Nanobody replacements against a Knr4/Smi1-like domain-containing protein

Target: MEDVIEKLRELNEPVPVPLELPEEELLVEIEEELLIGIPAEFREFLLLVSDVVYGRLEPVTVTDPHSHTYLPEVAATAWDLGVPRELIPLCEDDGSYYCVAEDGEVVLWADGDLTDESWDSVWVWARDVWLES

Starting nanobody: QVQLQESGGGVVGPGGSLRLACAFSGRPDSVRVQAWFRQTPGEERDFVAAISFLAQSKSYGDFVEGRFTITRDNAKNTVNLQMNFLKPEDTADYYCAARFKDNSGKSEVYWGQGTQVTVSS

Modelled complex:
């Protein structure tokens, strides 16, 4: 976990208008807006690295309602497409969705259905997918 | 106009059970999700459980640990929370909520007034 965070902080790409990290209270507001519970490791991910810009993939963010990565909007789109409501989108990728399950596992939804691919946590996903994107 | 009314709160001993109900009135055909949150004074609300309207997918907060069950009764237009094996830390005001999507695609969330659950020895 900490090695992944350090790598993301080092590799964070400069952008004209930097993203900001949320505070815990904003995550509570997101839970209330969407009527969901954000799993503990996903909360850590959002609190610690959701301001990072790196590579090809753009994980969800929570601080800019106008961003194409804004979690409430990404989730609304994913759920309308058929992603199960108990899964929370982590990252959209060319019409597919990496999603966080209630137990913190990351799964991939593609072509209208869940695939067999999974990662034990958002941190394993960040190490093996995001950092390798 | 959408209205939510909770009932079923009360005082029970540790290990006891309660069943909360949330009656929903208004335009239920546009409801997307119904949920329960809880709050202790001076703290933020905690997510307890949610159920999607069409698929009936269910989710629960970590602290639930299999002790609570959310269900929807379409005939009564209610959402229920069965709470078993209650602990003192479950003492809180419990709020039901519902998320709607209107004809323009905008979403709104409505909250009930809350019902108190007290678990004491």
């Amino acid at each position: 976990m900490e090695d992944v965070i350090e790598k993301l902080r080092e590799l964070n790409e400069p952008v004209p208008v930097p993203l900001e990290l949320p505070e815990e209270e904003l995550l509570v507001e997101i839970e209330e807006e969407l009527l969901i519970g954000i799993p503990a490791e996903f909360r850590e991910f959002l609190l610690l690295v959701s301001d990072v810009v790196y590579g090809r993939l753009e994980p969800v963010t929570v601080t800019d309602p106008h961003s194409h990565t804004y979690l409430p909007e990404v989730a609304a789109t994913a759920w309308d497409l058929g992603v199960p409501r108990e899964l929370i989108p982590l990252c959209e990728d060319d019409g597919s969705y990496y999603c966080v399950a209630e137990d913190g596992e990351v799964v991939l939804w593609a072509d209208g259905d869940l695939t067999d691919e999974s990662w034990d946590s958002v941190w394993v996903w960040a190490r093996d997918v995001w950092l390798e994107s | 106009q959408v209205q939510l009314q909770e009932s079923g709160g009360g005082v029970v001993g540790p290990g006891g059970s309660l069943r909360l109900a949330c009656a929903f009135s208004g335009r239920p055909d546009s409801v997307r999700v119904q949920a329960w949150f809880r709050q202790t004074p001076g703290e933020e609300r905690d997510f307890v459980a949610a159920i999607s309207f069409l698929a009936q997918s269910k989710s629960y907060g970590d602290f639930v640990e299999g002790r609570f069950t959310i269900t929807r009764d379409n005939a009564k237009n209610t959402v229920n929370l069965q709470m078993n094996f209650l602990k003192p830390e479950d003492t809180a005001d419990y709020y039901c909520a519902a998320r709607f999507k209107d004809n323009s695609g905008k979403s709104e969330v409505y909250w009930g007034q809350g019902t108190q659950v007290t678990v004491s020895s």

The target site is largely acidic. Helices supply E25, V28, E31 to L34 and D80, while loops supply L35 to G37, P84 to E86 and E102. The starting binder surrounds target L35 with V33, A35, F37, F47, A97, R99 and V109, and makes polar contacts through S57, Y60, R99 and K101. Numbering runs sequentially along each chain, without an antibody scheme. All structures here are computed, so every effect on binding is a prediction and not a measurement.

The first trial combines binder replacements S57H, S59T and K101R, and predicted affinity falls sharply. In CDR2, S57 had hydrogen-bonded to target E86 and S59 had grazed E86 and E102, while K101 in CDR3 formed a salt bridge with target D80. The variant has no reliable pose, and this trial cannot separate the three effects. The starting sequence remains the working design.

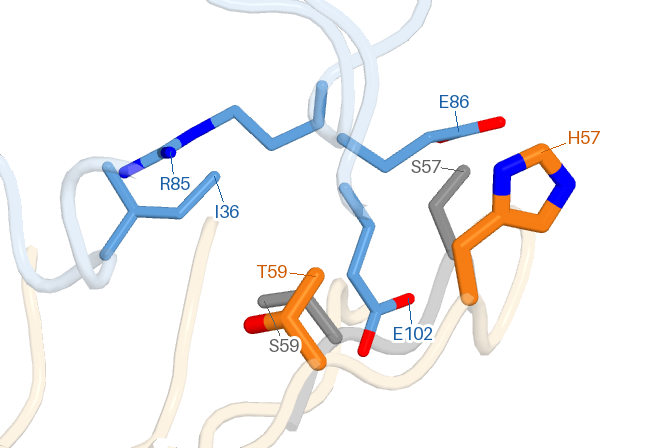
S57H and S59T near target I36, R85, E86 and E102, with old side chains gray, new ones orange and target residues blue. Each close-up shows one of several predicted models, with close polar atoms joined by dashes; the text counts only contacts that most of the models share.

With R99S in CDR3, predicted binding is improved. The arginine lay against target L35 and hydrogen-bonded to the E33 backbone, but it also sat close to the target's positive R85. Serine gives up the hydrogen bond and keeps the L35 contact, so relief of charge repulsion plausibly outweighs the lost bond. R99S enters the working design.

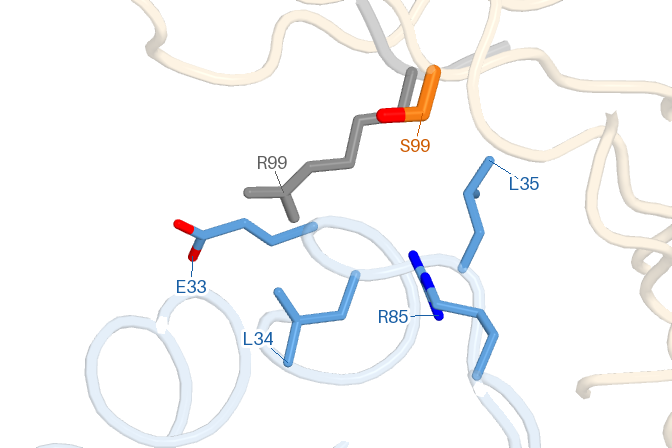
R99S with target E33, L34, L35 and R85.

A50V in CDR2 is strongly disfavored by the calculation. Alanine only brushes target L35, and with valine no dependable pose emerges. Two extra methyl groups may crowd the space the leucine occupies. A50 stays.

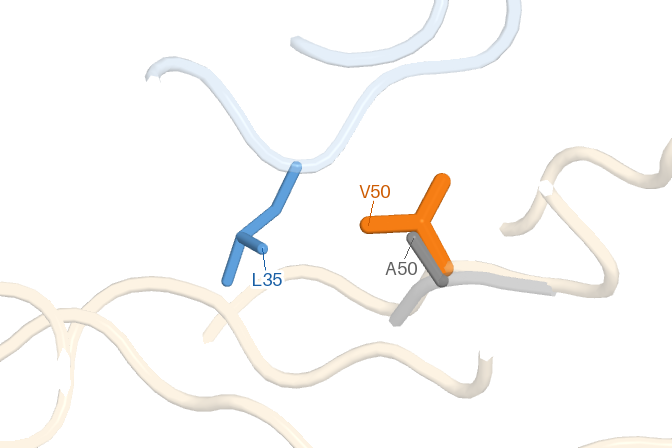
A50V laid onto the earlier design's pose, beside target L35.

K58T, also in CDR2, leaves predicted binding essentially unchanged. Both side chains only skim target E86 and E102, so the lysine's charge seems to do little. Binder S99 loses its L35 contact, and the replacement is not kept.

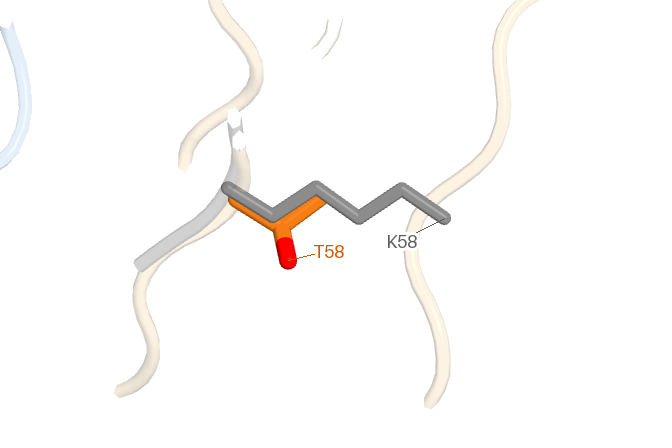
K58T, with no target residue close enough to draw.

K101R, now alone, ranks far lower than the working design. Arginine preserves the positive charge that paired with target D80, yet the complex can no longer be modelled with confidence. The site may need lysine's particular reach and compact charged tip. This replacement could also account for the first trial's result, though that does not clear the other two. K101 is retained.

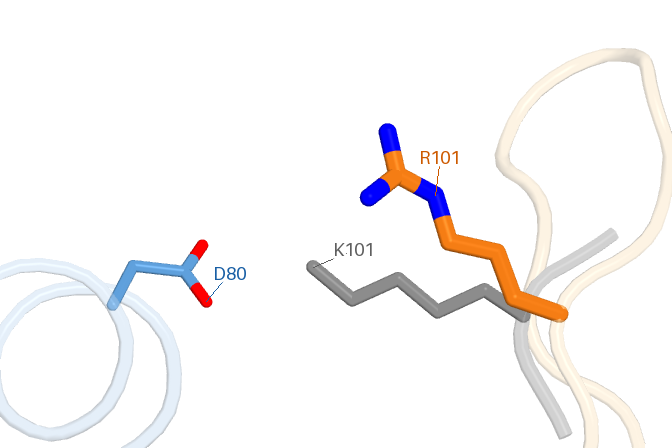
K101R laid onto the earlier design's pose, beside target D80.

Predicted affinity falls steeply with A97M in CDR3. Alanine sat against target L35, whereas methionine ends up grazing D80 in a different binding pose. The likely reading is that a longer side chain does not fit beside the leucine. The working design keeps A97.

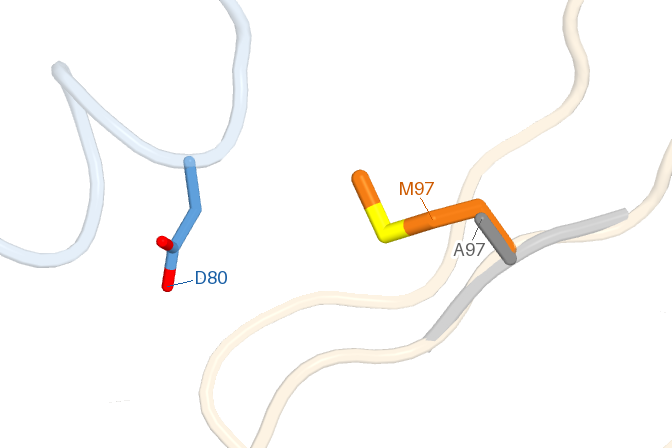
A97M near target D80, with the old binder laid onto the new pose.

S52H in CDR2 scores far below the working design. The small serine rests against target R85, and the histidine variant yields no trustworthy pose. An imidazole ring is probably too bulky here, and it is dropped.

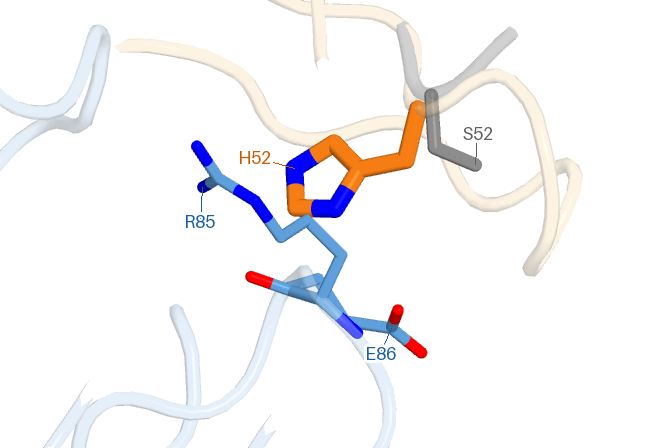
S52H laid onto the earlier design's pose, near target R85 and E86.

R32S in CDR1 is favored by the calculation. Neither side chain touches the target consistently, and binder S99 loses its L35 contact, so the contacts do not explain the gain. An indirect effect on the loop is possible. The working design now carries R32S and R99S.

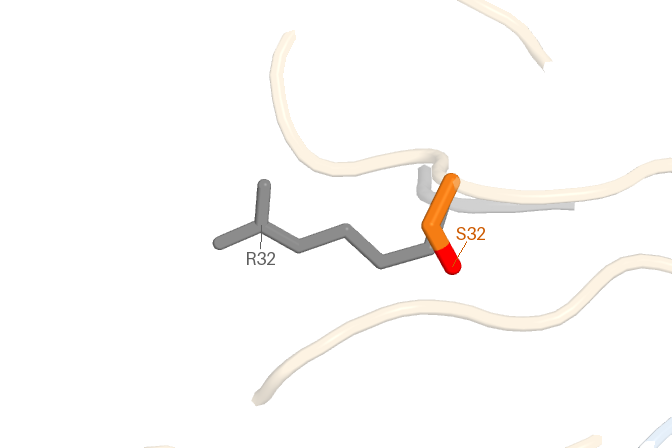
R32S, with no target residue within drawing range.

Together, A35F, S59K and K101Y greatly reduce predicted binding, and no reliable pose remains. Binder A35 lay against target L35, where a phenyl ring may not fit. Tyrosine cannot reproduce the salt bridge to target D80, and lysine adds length and charge where S59 was near E86 and E102. Any of these could be responsible, and none is kept.

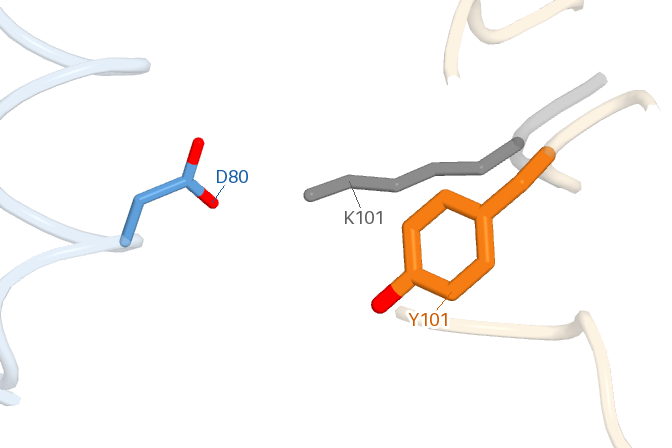
K101Y laid onto the earlier design's pose, beside target D80.

The combination of S59K, A97D and V109I also ranks far lower, again without a credible pose. Binder A97 and V109 both contacted target L35. Aspartate would put a charge against that leucine, and isoleucine would add bulk. S59K has now appeared in two disfavored sets, but its own effect is not isolated. All three are discarded.

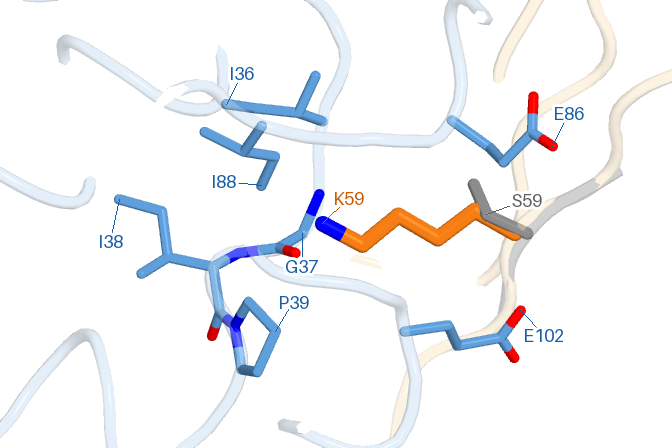
S59K laid onto the earlier design's pose, near target I36 to P39, E86, I88 and E102.

With K58H, predicted affinity holds about level. Histidine stays at the fringe of target E86 and E102, as lysine did. In the binder framework, F47 gains contact with target L35 while R45 loses contact with E32. The working design stays as it is.

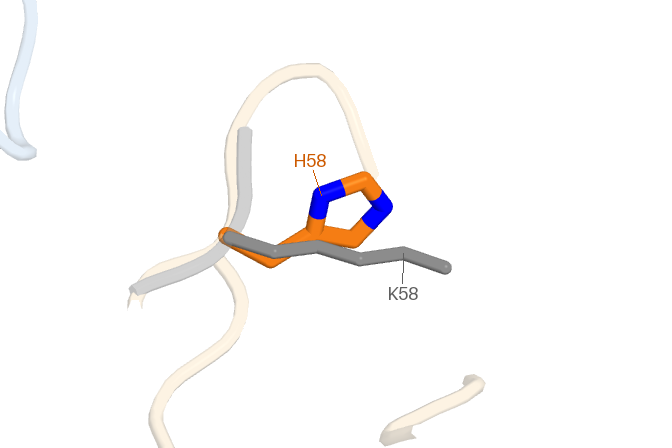
K58H, with no target residue near enough to show.

S57E ranks about level with the working design. Serine's hydrogen bond to target E86 gives way to contact with P84 and E86 and a hydrogen bond to the R85 backbone, and binder F47 gains contact with L35. These additions may be offset by placing a negative charge beside E86. S57 stays.

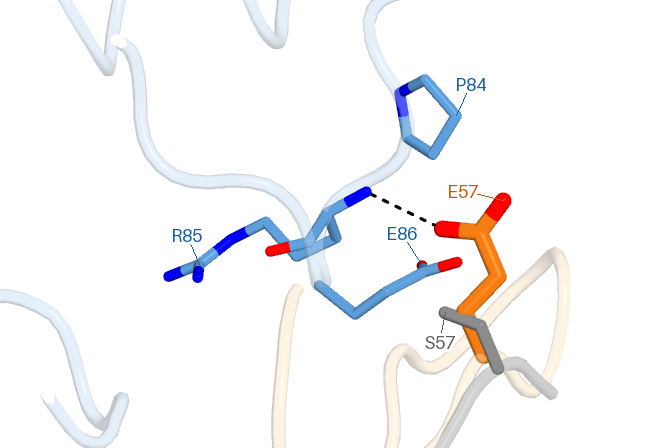
S57E with target P84, R85 and E86.

K58Y makes no appreciable difference to predicted binding. Tyrosine loses the faint contact with target E86 and only grazes E102. Tolerance of such different side chains suggests that this position lies at the margin of the interface. The tyrosine is not adopted.

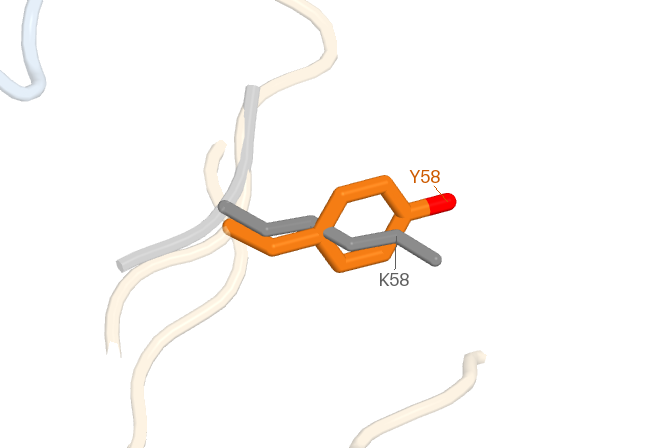
K58Y, with no target residue close enough to draw.

Predicted affinity falls with V33T in CDR1. Valine lay against both target L35 and R85, while threonine keeps the L35 contact and hydrogen-bonds to R85. The shapes are nearly identical, so the new bond apparently does not repay the loss of nonpolar surface. V33 is retained.

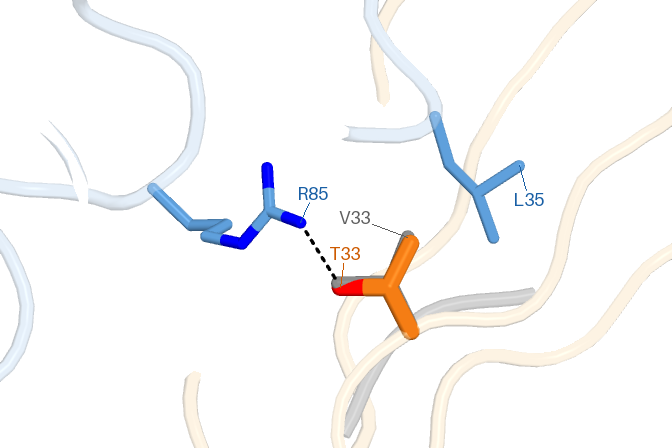
V33T with target L35 and R85.

S57R leaves predicted binding about where it was. Arginine trades the hydrogen bond to target E86 for a salt bridge and lies against P84 and E86, while binder F47 gains contact with L35. Neither charge has helped at position 57, perhaps because the extra contacts only cover the cost of immobilizing a long side chain. It is not carried forward.

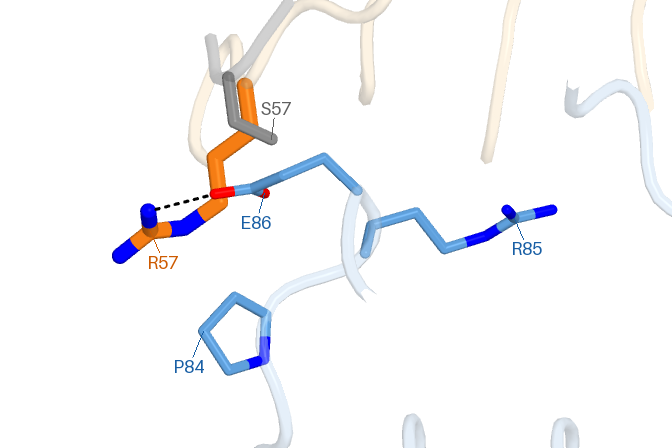
S57R with target P84, R85 and E86.

F53A, L54S and K58T, all in CDR2, together score above the working design. Positions 53 and 54 make no consistent target contact before or after, and position 58 still only skims target E86 and E102. Binder F47 gains contact with L35, but that also happened in neutral trials, so it is a weak explanation. K58T alone was neutral earlier, which hints that removing the two large hydrophobic side chains matters, though neither is tested alone. All three join the working design.

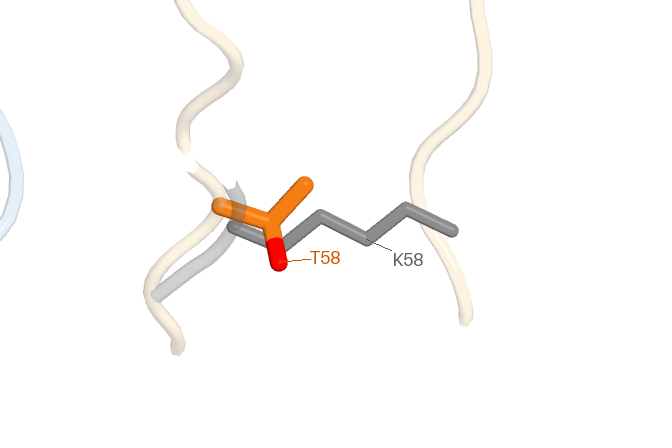
K58T, with no target residue within drawing range.

On this updated background, S57R is disfavored by the calculation. Arginine again replaces serine's hydrogen bond with a salt bridge to target E86 and lies against P84. The same contacts were neutral before, so they do not explain the drop. The altered loop or the already present F47 contact with L35 may change the balance. S57 remains.

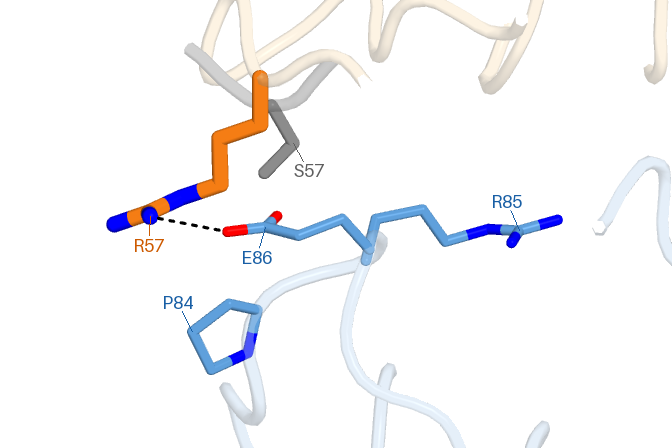
S57R on the updated background, with target P84, R85 and E86.

V33M reduces predicted binding. Methionine still touches target L35 and R85, but binder F47 loses its L35 contact while binder E44 gains one with target E25. The longer side chain may shift how the binder sits. Along with the threonine result, this suggests a need for something both compact and nonpolar, and V33 stays.

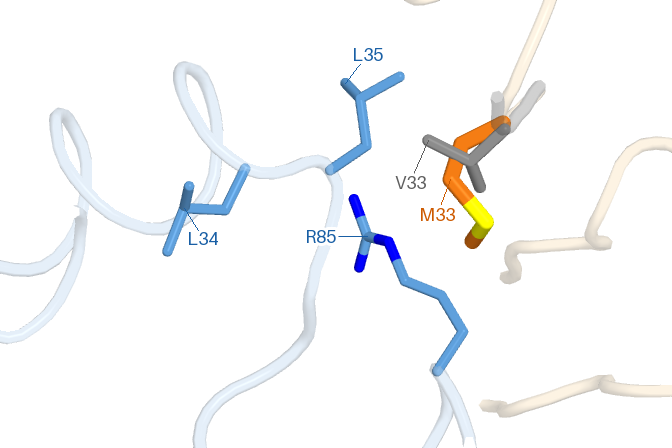
V33M with target L34, L35 and R85.

The best design overall carries R32S, F53A, L54S, K58T and R99S. It ranks far higher than the start, and its interface is predicted with confidence.

Final nanobody: QVQLQESGGGVVGPGGSLRLACAFSGRPDSVSVQAWFRQTPGEERDFVAAISASAQSTSYGDFVEGRFTITRDNAKNTVNLQMNFLKPEDTADYYCAASFKDNSGKSEVYWGQGTQVTVSS

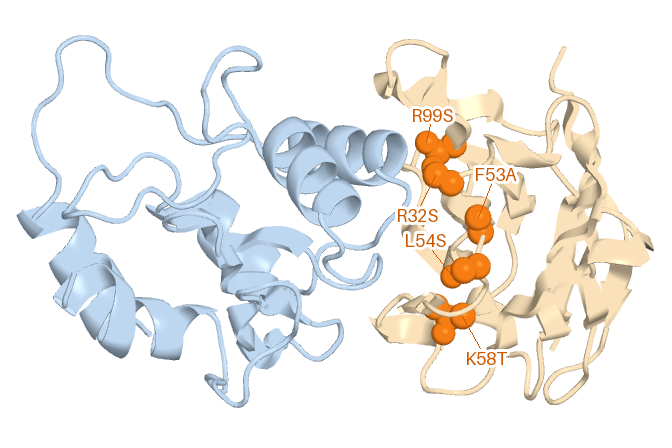
The final complex, with the target pale blue, the binder pale orange and side chains that differ from the start as orange spheres.

The predictions favor a snug nonpolar pocket around target L35, lined by binder V33, A35, F37, F47, A97, V109 and W111. The aromatic framework residues extend this surface to target E31, E32, I36 and G37, although they were never varied. Compact side chains are preferred at binder positions 33, 50 and 97, where added bulk is disfavored, as is a hydroxyl at 33.

Around the pocket, the calculations favor binder K101 paired with target D80, S57 hydrogen-bonded to E86, and small residues at 52 and 99. The backbone of binder Y60 also bonds to target E102. Position 58 is permissive, and smaller residues are favored at 32 and, as part of a set, at 53 and 54. The predictions argue against arginine at 101, positive charge at 99 near target R85, and assuming that an extra hydrogen bond or salt bridge will help just because the partner is within reach.